The target is a bacterial protein containing an SCP2 sterol-binding domain, a fold commonly associated with lipid binding. The site considered here consists of two helical stretches, rich in methionine and phenylalanine, and the short strand and loop between them. The binder is a nanobody, numbered sequentially along its chain rather than by an antibody scheme. All structures and binding effects described are model predictions, and experiments might show otherwise.

Target sequence: MDLTEVKQIIERLERDFNPEVAKDLDVVIQYHISGEDSGDYKIRIKDRTCKIDKGIHDSPNVTISMADKTWLGLFNNTVNPMLAFTTKKIKVKGDFSLAMNIQKIFTP

Starting nanobody: QVQLVESGGGSVQPGGSLRLSCVVSGYTGNLIYKGWFRQVPGKGLEWVSGIWVRSGSTYYADSVKGRFTISQDNAKNTVYLQMNSLKPEDTAMYYCAAAFRDRRTDEYTAYWGKGTQVTVSS

Predicted starting complex, target first:
Amino acid sequence: MDLTEVKQIIERLERDFNPEVAKDLDVVIQYHISGEDSGDYKIRIKDRTCKIDKGIHDSPNVTISMADKTWLGLFNNTVNPMLAFTTKKIKVKGDFSLAMNIQKIFTP
Amino acid sequence: QVQLVESGGGSVQPGGSLRLSCVVSGYTGNLIYKGWFRQVPGKGLEWVSGIWVRSGSTYYADSVKGRFTISQDNAKNTVYLQMNSLKPEDTAMYYCAAAFRDRRTDEYTAYWGKGTQVTVSS
Repeated sequence: MDLTEVKQIIERLERDFNPEVAKDLDVVIQYHISGEDSGDYKIRIKDRTCKIDKGIHDSPNVTISMADKTWLGLFNNTVNPMLAFTTKKIKVKGDFSLAMNIQKIFTP
Repeated sequence: QVQLVESGGGSVQPGGSLRLSCVVSGYTGNLIYKGWFRQVPGKGLEWVSGIWVRSGSTYYADSVKGRFTISQDNAKNTVYLQMNSLKPEDTAMYYCAAAFRDRRTDEYTAYWGKGTQVTVSS
């Protein structure tokens, strides 16, 4: 079932968070989302827990920027993450390795 | 300037093998990722495989897992794609791409080669 709104992405991330994969993580992932359904989201991962809030963190470990349609496409499997990155639809600043492992962290 | 040059494409029969190479020149000290992409006629660009330069960790699209092997020779700034058990649906222009870290901004960006053609047909 395809997602159509960013709030559904947030719900999916909360649902699919894998505490065992994240057991050693103490990080903040910052998302800057542009487009019609724009917003800034910060994901705090620590002690096998995940908290997702709107807003901008002062010192995130990684910052990931993309259009809302790109983020939706990642979850709907219509956008490949490495293709989107190499064509500049996804911008990454900071811990690139953490960005590449996000899919593993949020996998049921 | 960073340049990526692919080679090793050609024509083979189904079940055959080819080995692609991509030489990365220019700013290789900040190179973090090398990958292969392809454009199948009538379809969009598709990610195929990637390798992390420092760790050597490899990743594959489901459509090629078990048949293709990515590898690298860091002394030569080269990435390889060994393609075995080739199928007609593997016919595509194959591109390599490399990702670099800008040490001043801590931002990552990528560069692309011009591609090498692979054709699988009887």

At the outset, the nanobody's framework residues Phe37, Leu45, Trp47 and Trp112 cover a target patch formed by Asn80, Met82, Leu83 and Thr86. CDR1 and CDR2 reach target Met82, Phe96 and Met100, while CDR3 runs alongside target residues 92 to 94.

The first mutant, Y108K, replaces a CDR3 tyrosine that rests against target Phe85, Val92 and Phe96 and hydrogen-bonds to the backbone of Val92 and Gly94. It is predicted to impair binding. No reliable pose emerges, perhaps because a charged amine is poorly accommodated among these nonpolar groups.

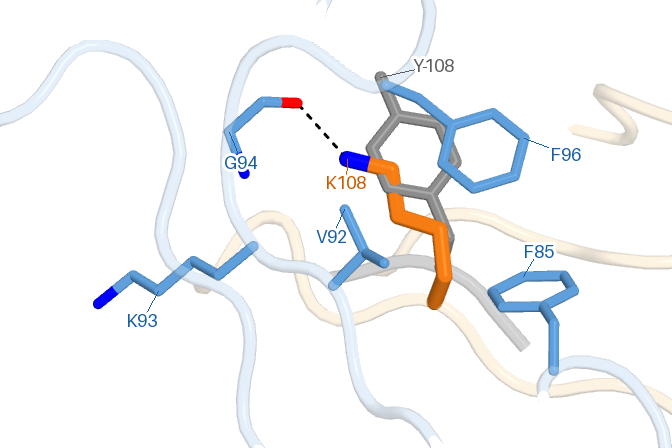
Y108K beside target Phe85, Val92 and Phe96, with the old side chain gray, the new one orange and target residues blue. Each close-up shows one of several predicted models, with close polar atoms joined by dashes; a bond that most other predictions lack is treated as absent in the text.

Y33G/W52E changes two aromatic residues: Tyr33 of CDR1, which touches target Met82, and Trp52 of CDR2, which touches Phe96 and Met100. The pair is predicted to impair binding, and the complex cannot be modelled with confidence. Lost hydrophobic surface is a plausible cause, though neither substitution can be blamed individually.

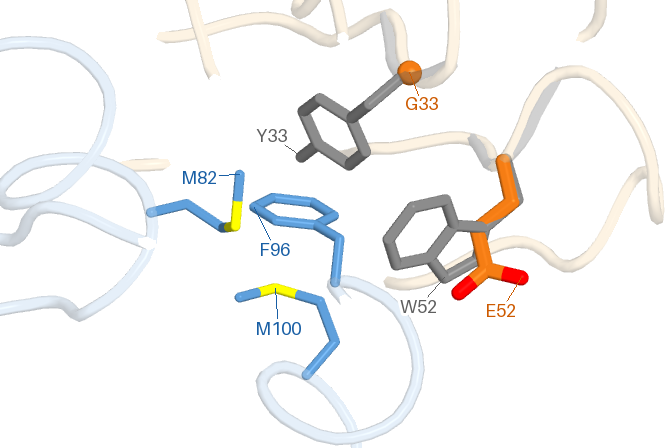
Y33G/W52E laid onto the earlier design's pose, with target Met82, Phe96 and Met100.

Y108N puts a small, neutral amide in place of the tyrosine that meets target Phe85, Val92 and Phe96. This mutant is predicted to improve binding and becomes the current lead. Asn108 preserves the tyrosine's contacts and adds a hydrogen bond to the backbone of target Val92. Nanobody Trp52, Arg101 and Asp106 also gain contacts with target Ser97, Gly94 and Lys93, respectively. A compact amide probably suits the strand's exposed backbone better than a ring does.

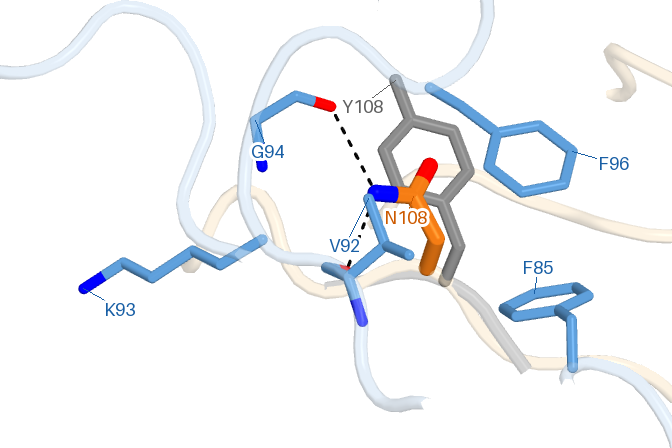
Y108N with target Phe85, Val92, Lys93, Gly94 and Phe96.

In the current lead, CDR3 Arg101 lies against target Gly94 and hydrogen-bonds to its backbone. The substitution R101I is predicted to impair binding. Isoleucine reaches target Phe96 instead, but its side chain cannot form hydrogen bonds. Nanobody Asn108 also loses its bond to Gly94, and Trp52 shifts from target Phe96 and Ser97 to Met82, suggesting that the arginine helps organize its surroundings.

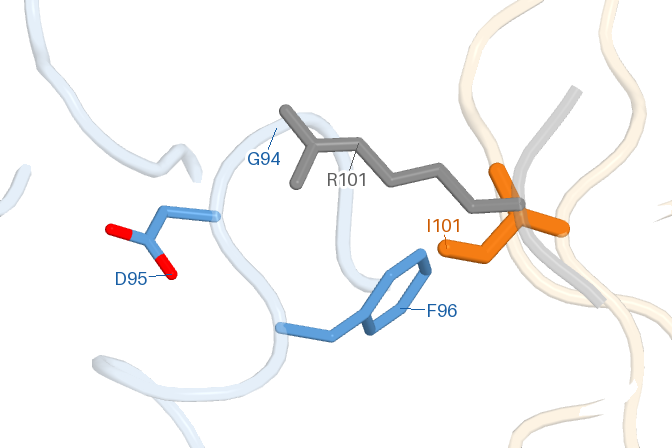
R101I with target Gly94, Asp95 and Phe96.

R101E/T109W reverses the charge of that arginine and enlarges CDR3 Thr109, which only grazes target Phe85. Together the substitutions are predicted to impair binding severely. With no dependable pose, contacts cannot separate their effects.

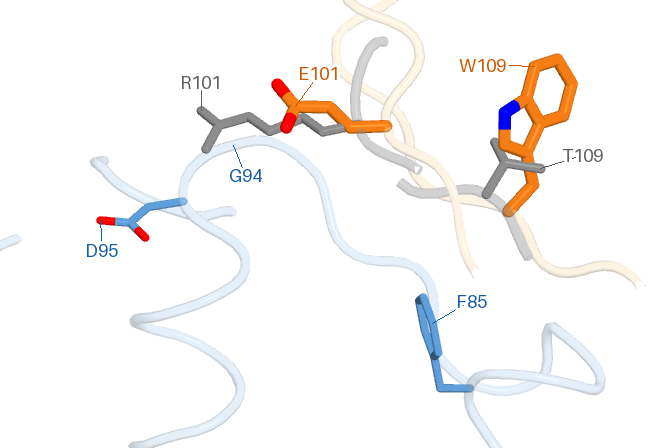
R101E/T109W with target Phe85, Gly94 and Asp95.

R101E alone tests the residue that bonds to target Gly94, leaving the threonine intact. It too is predicted to impair binding severely, so the tryptophan is not needed for a large loss. Glu101 makes no persistent target contact, and the bond from nanobody Asn108 to Gly94 disappears. A carboxylate cannot donate a hydrogen bond and may be repelled by nearby target Asp95.

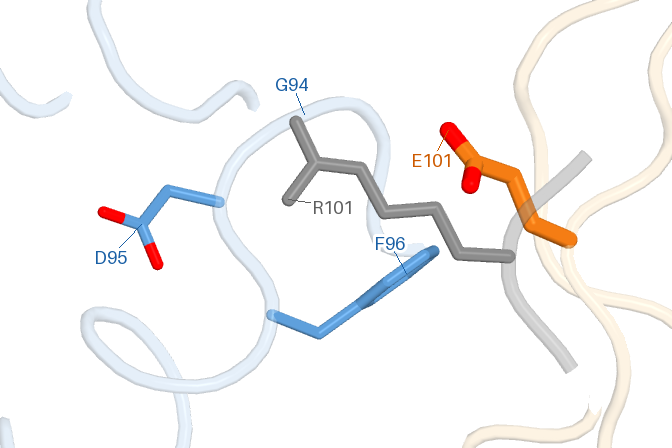
R101E with target Gly94, Asp95 and Phe96.

R101K/R104Y keeps a positive charge beside target Gly94 and also replaces CDR3 Arg104, which has no stable contact with the target. The mutant is predicted to impair binding greatly. Lys101 merely brushes target Gly94 and Phe96, Tyr104 finds no lasting partner, and Asn108 again loses its bond to Gly94.

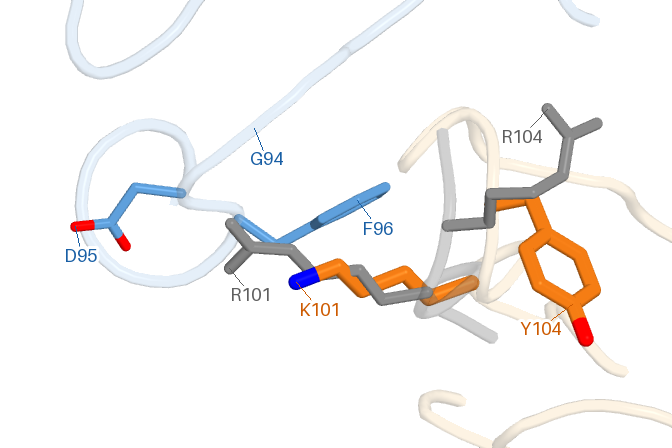
R101K/R104Y with target Gly94, Asp95 and Phe96.

R101K isolates the conservative exchange at the Gly94 contact. Even this substitution is predicted to impair binding greatly. Lysine does hydrogen-bond to the target's Gly94 backbone, but the Asn108 bond to that residue is lost, as in every position 101 mutant with a usable pose. Charge alone therefore seems insufficient, and arginine's flat guanidinium group, with its several donors, may be what holds the arrangement together.

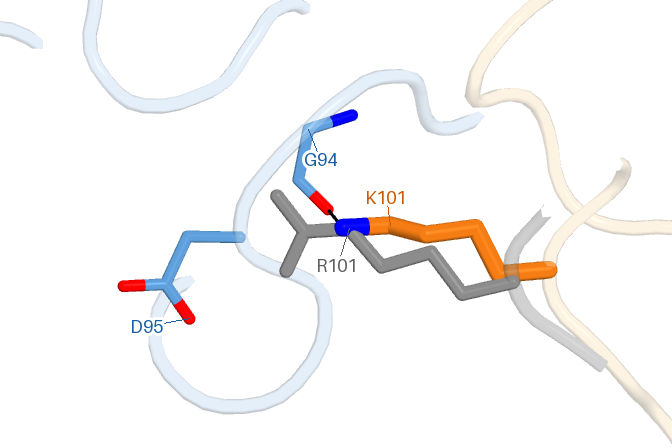
R101K with target Gly94 and Asp95.

N108W places an indole where asparagine bonds to the backbone of target Val92 and Gly94, between Phe85 and Phe96. A large impairment of binding is predicted, and no convincing pose is found. Since tyrosine could occupy this position, the wider double ring probably exceeds the available space.

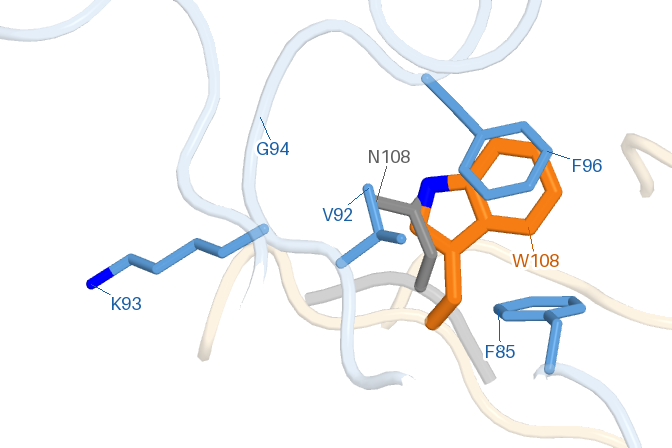
N108W with target Phe85, Val92, Lys93, Gly94 and Phe96.

E107V/N108D makes that asparagine acidic and replaces its neighbor Glu107, which lightly touches target Val92 and Lys93. This combination is predicted to impair binding sharply and leaves the pose uncertain. Aspartate has asparagine's shape without its donor group, which could explain the loss, although the valine may contribute.

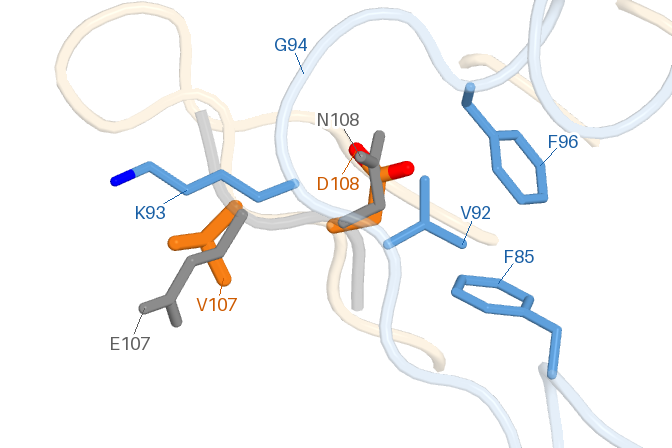
E107V/N108D laid onto the earlier design's pose, with target Phe85, Val92, Lys93, Gly94 and Phe96.

W52L shrinks the CDR2 residue lying against target Phe96, Ser97 and Met100. It is predicted to improve binding greatly and joins Y108N in the current lead. Leucine retains the Phe96 and Ser97 contacts, while nanobody Tyr33 and Tyr59 now reach Met100, and Tyr59 hydrogen-bonds to target Asn101. Removing the indole apparently lets these neighbors close on the helix.

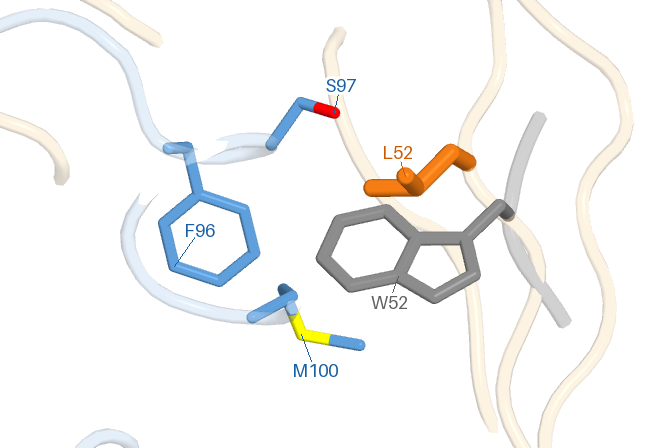
W52L with target Phe96, Ser97 and Met100.

I32V/A99V trims CDR1 Ile32, which touches target Phe96, and enlarges CDR3 Ala99, which touches Phe85. The pair is predicted to improve binding, and both valines pass into the current lead. Val32 still meets Phe96, Val99 spans both rings, and nanobody Tyr59 gains target Lys104. Some contacts lapse, including that of Leu52 with Phe96 and the bond from Trp112 to the target's Thr86 backbone. Closer packing around the phenylalanines may be responsible for the gain, but neither valine is tested alone.

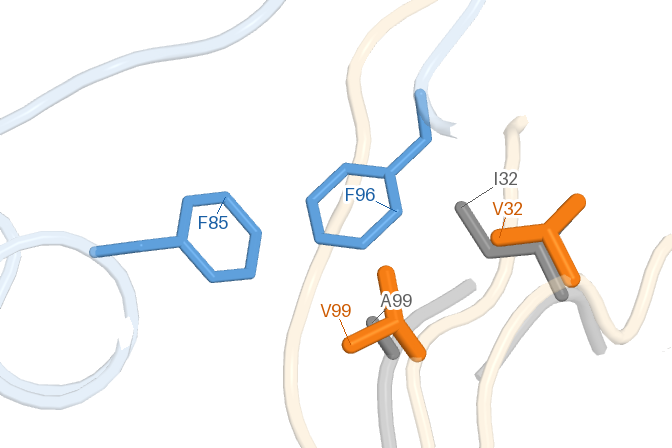
I32V/A99V with target Phe85 and Phe96.

L52F/T105S alters Leu52, now against target Ser97 and Met100, and CDR3 Thr105, which skims Lys93. It is predicted to impair binding markedly. Ser105 remains peripheral, and Phe52 adds a contact with target Phe96, but nanobody Phe37, Trp47 and Tyr59 lose target Leu83, Asn80 and Met100, respectively. The ring may hold its neighbors away, as tryptophan seemed to, though an effect of the serine cannot be excluded.

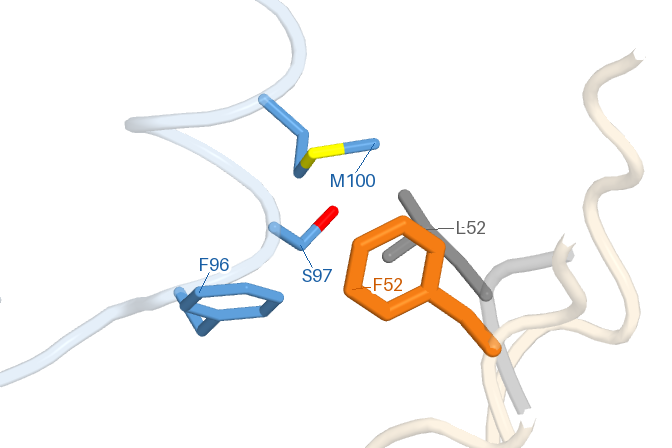
L52F with target Phe96, Ser97 and Met100.

L52S puts a small polar group at the same contact with target Ser97 and Met100. This mutant is predicted to impair binding. Serine hydrogen-bonds to Ser97 but gives up leucine's packing, which suggests that the position needs some nonpolar bulk, though less than an aromatic ring.

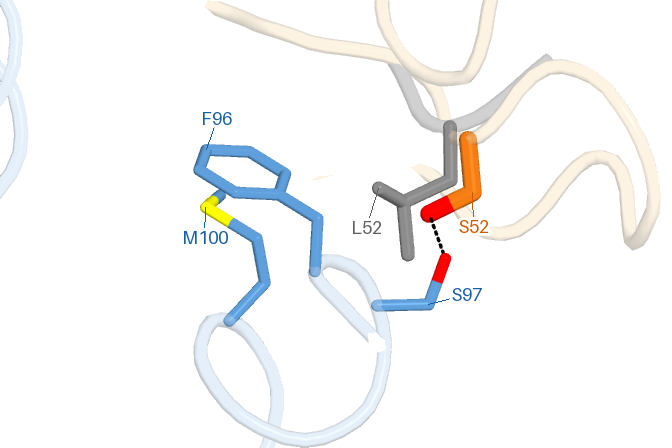
L52S with target Phe96, Ser97 and Met100.

A110L extends a CDR3 alanine that sits against target Thr86. Predicted binding is essentially unchanged, and the current lead keeps alanine. Leucine adds a contact with target Phe85 while nanobody Trp47 loses Asn80, so the two effects may cancel.

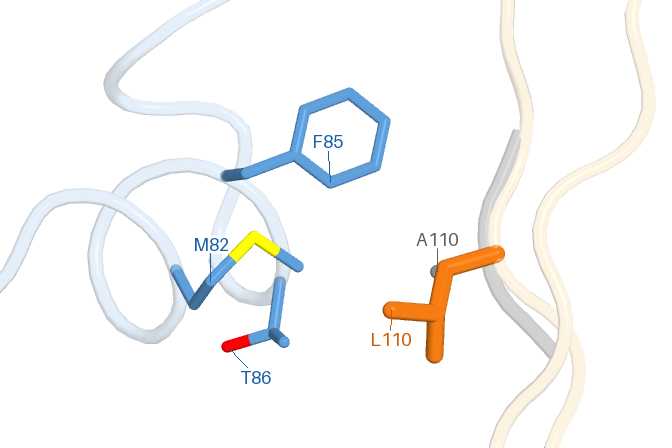
A110L with target Met82, Phe85 and Thr86.

V99Y replaces the valine that spans target Phe85 and Phe96. The substitution is predicted to impair binding. Tyrosine keeps both contacts, reaches target Met82 and hydrogen-bonds to Thr86, but nanobody Tyr59 loses its contact with Lys104 and Asp106 packs less closely on Gly94. The larger side chain probably gains local contacts at the expense of the overall fit.

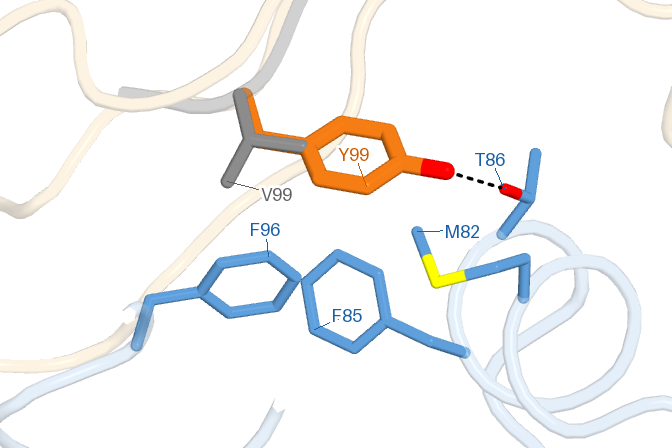
V99Y with target Met82, Phe85, Thr86 and Phe96.

The best design overall carries I32V/W52L/A99V/Y108N. It has a confidently modelled interface and is predicted to bind far better than the starting nanobody.

Final nanobody: QVQLVESGGGSVQPGGSLRLSCVVSGYTGNLVYKGWFRQVPGKGLEWVSGILVRSGSTYYADSVKGRFTISQDNAKNTVYLQMNSLKPEDTAMYYCAAVFRDRRTDENTAYWGKGTQVTVSS

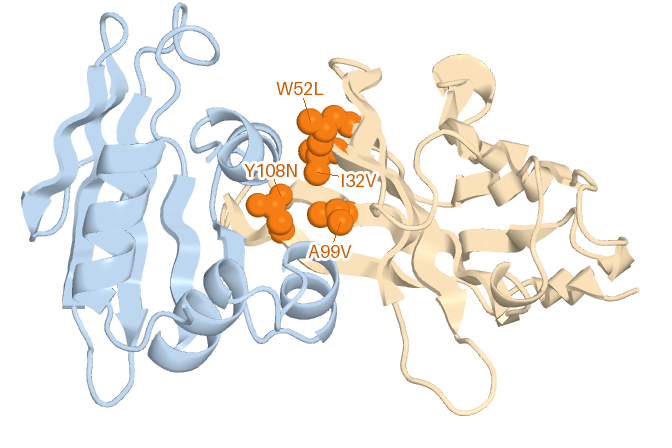
The final complex, with the target pale blue, the nanobody pale orange and the side chains that differ from the start as orange spheres.

For this target, the predictions favor precise hydrogen bonding to the backbone of Val92 and Gly94, surrounded by moderately sized hydrophobic groups. The nanobody's CDR3 supplies the bonds through Arg101, the main chain of Asp106, and Asn108. Position 101 does best with arginine, for which even lysine is a poor replacement, and position 108 with a small neutral amide.

Around this center, the favored design sets valines at positions 32 and 99 against target Phe96 and Phe85. Leucine at position 52 appears to leave room for Tyr33 and Tyr59 to meet target Met100, while the unaltered framework covers Met82, Leu83 and Thr86. Position 110 accepts either alanine or leucine. The predictions argue against charge or tryptophan at position 108, an aromatic ring or a small polar group at 52, and tyrosine at 99, where added contacts come with losses elsewhere in the interface.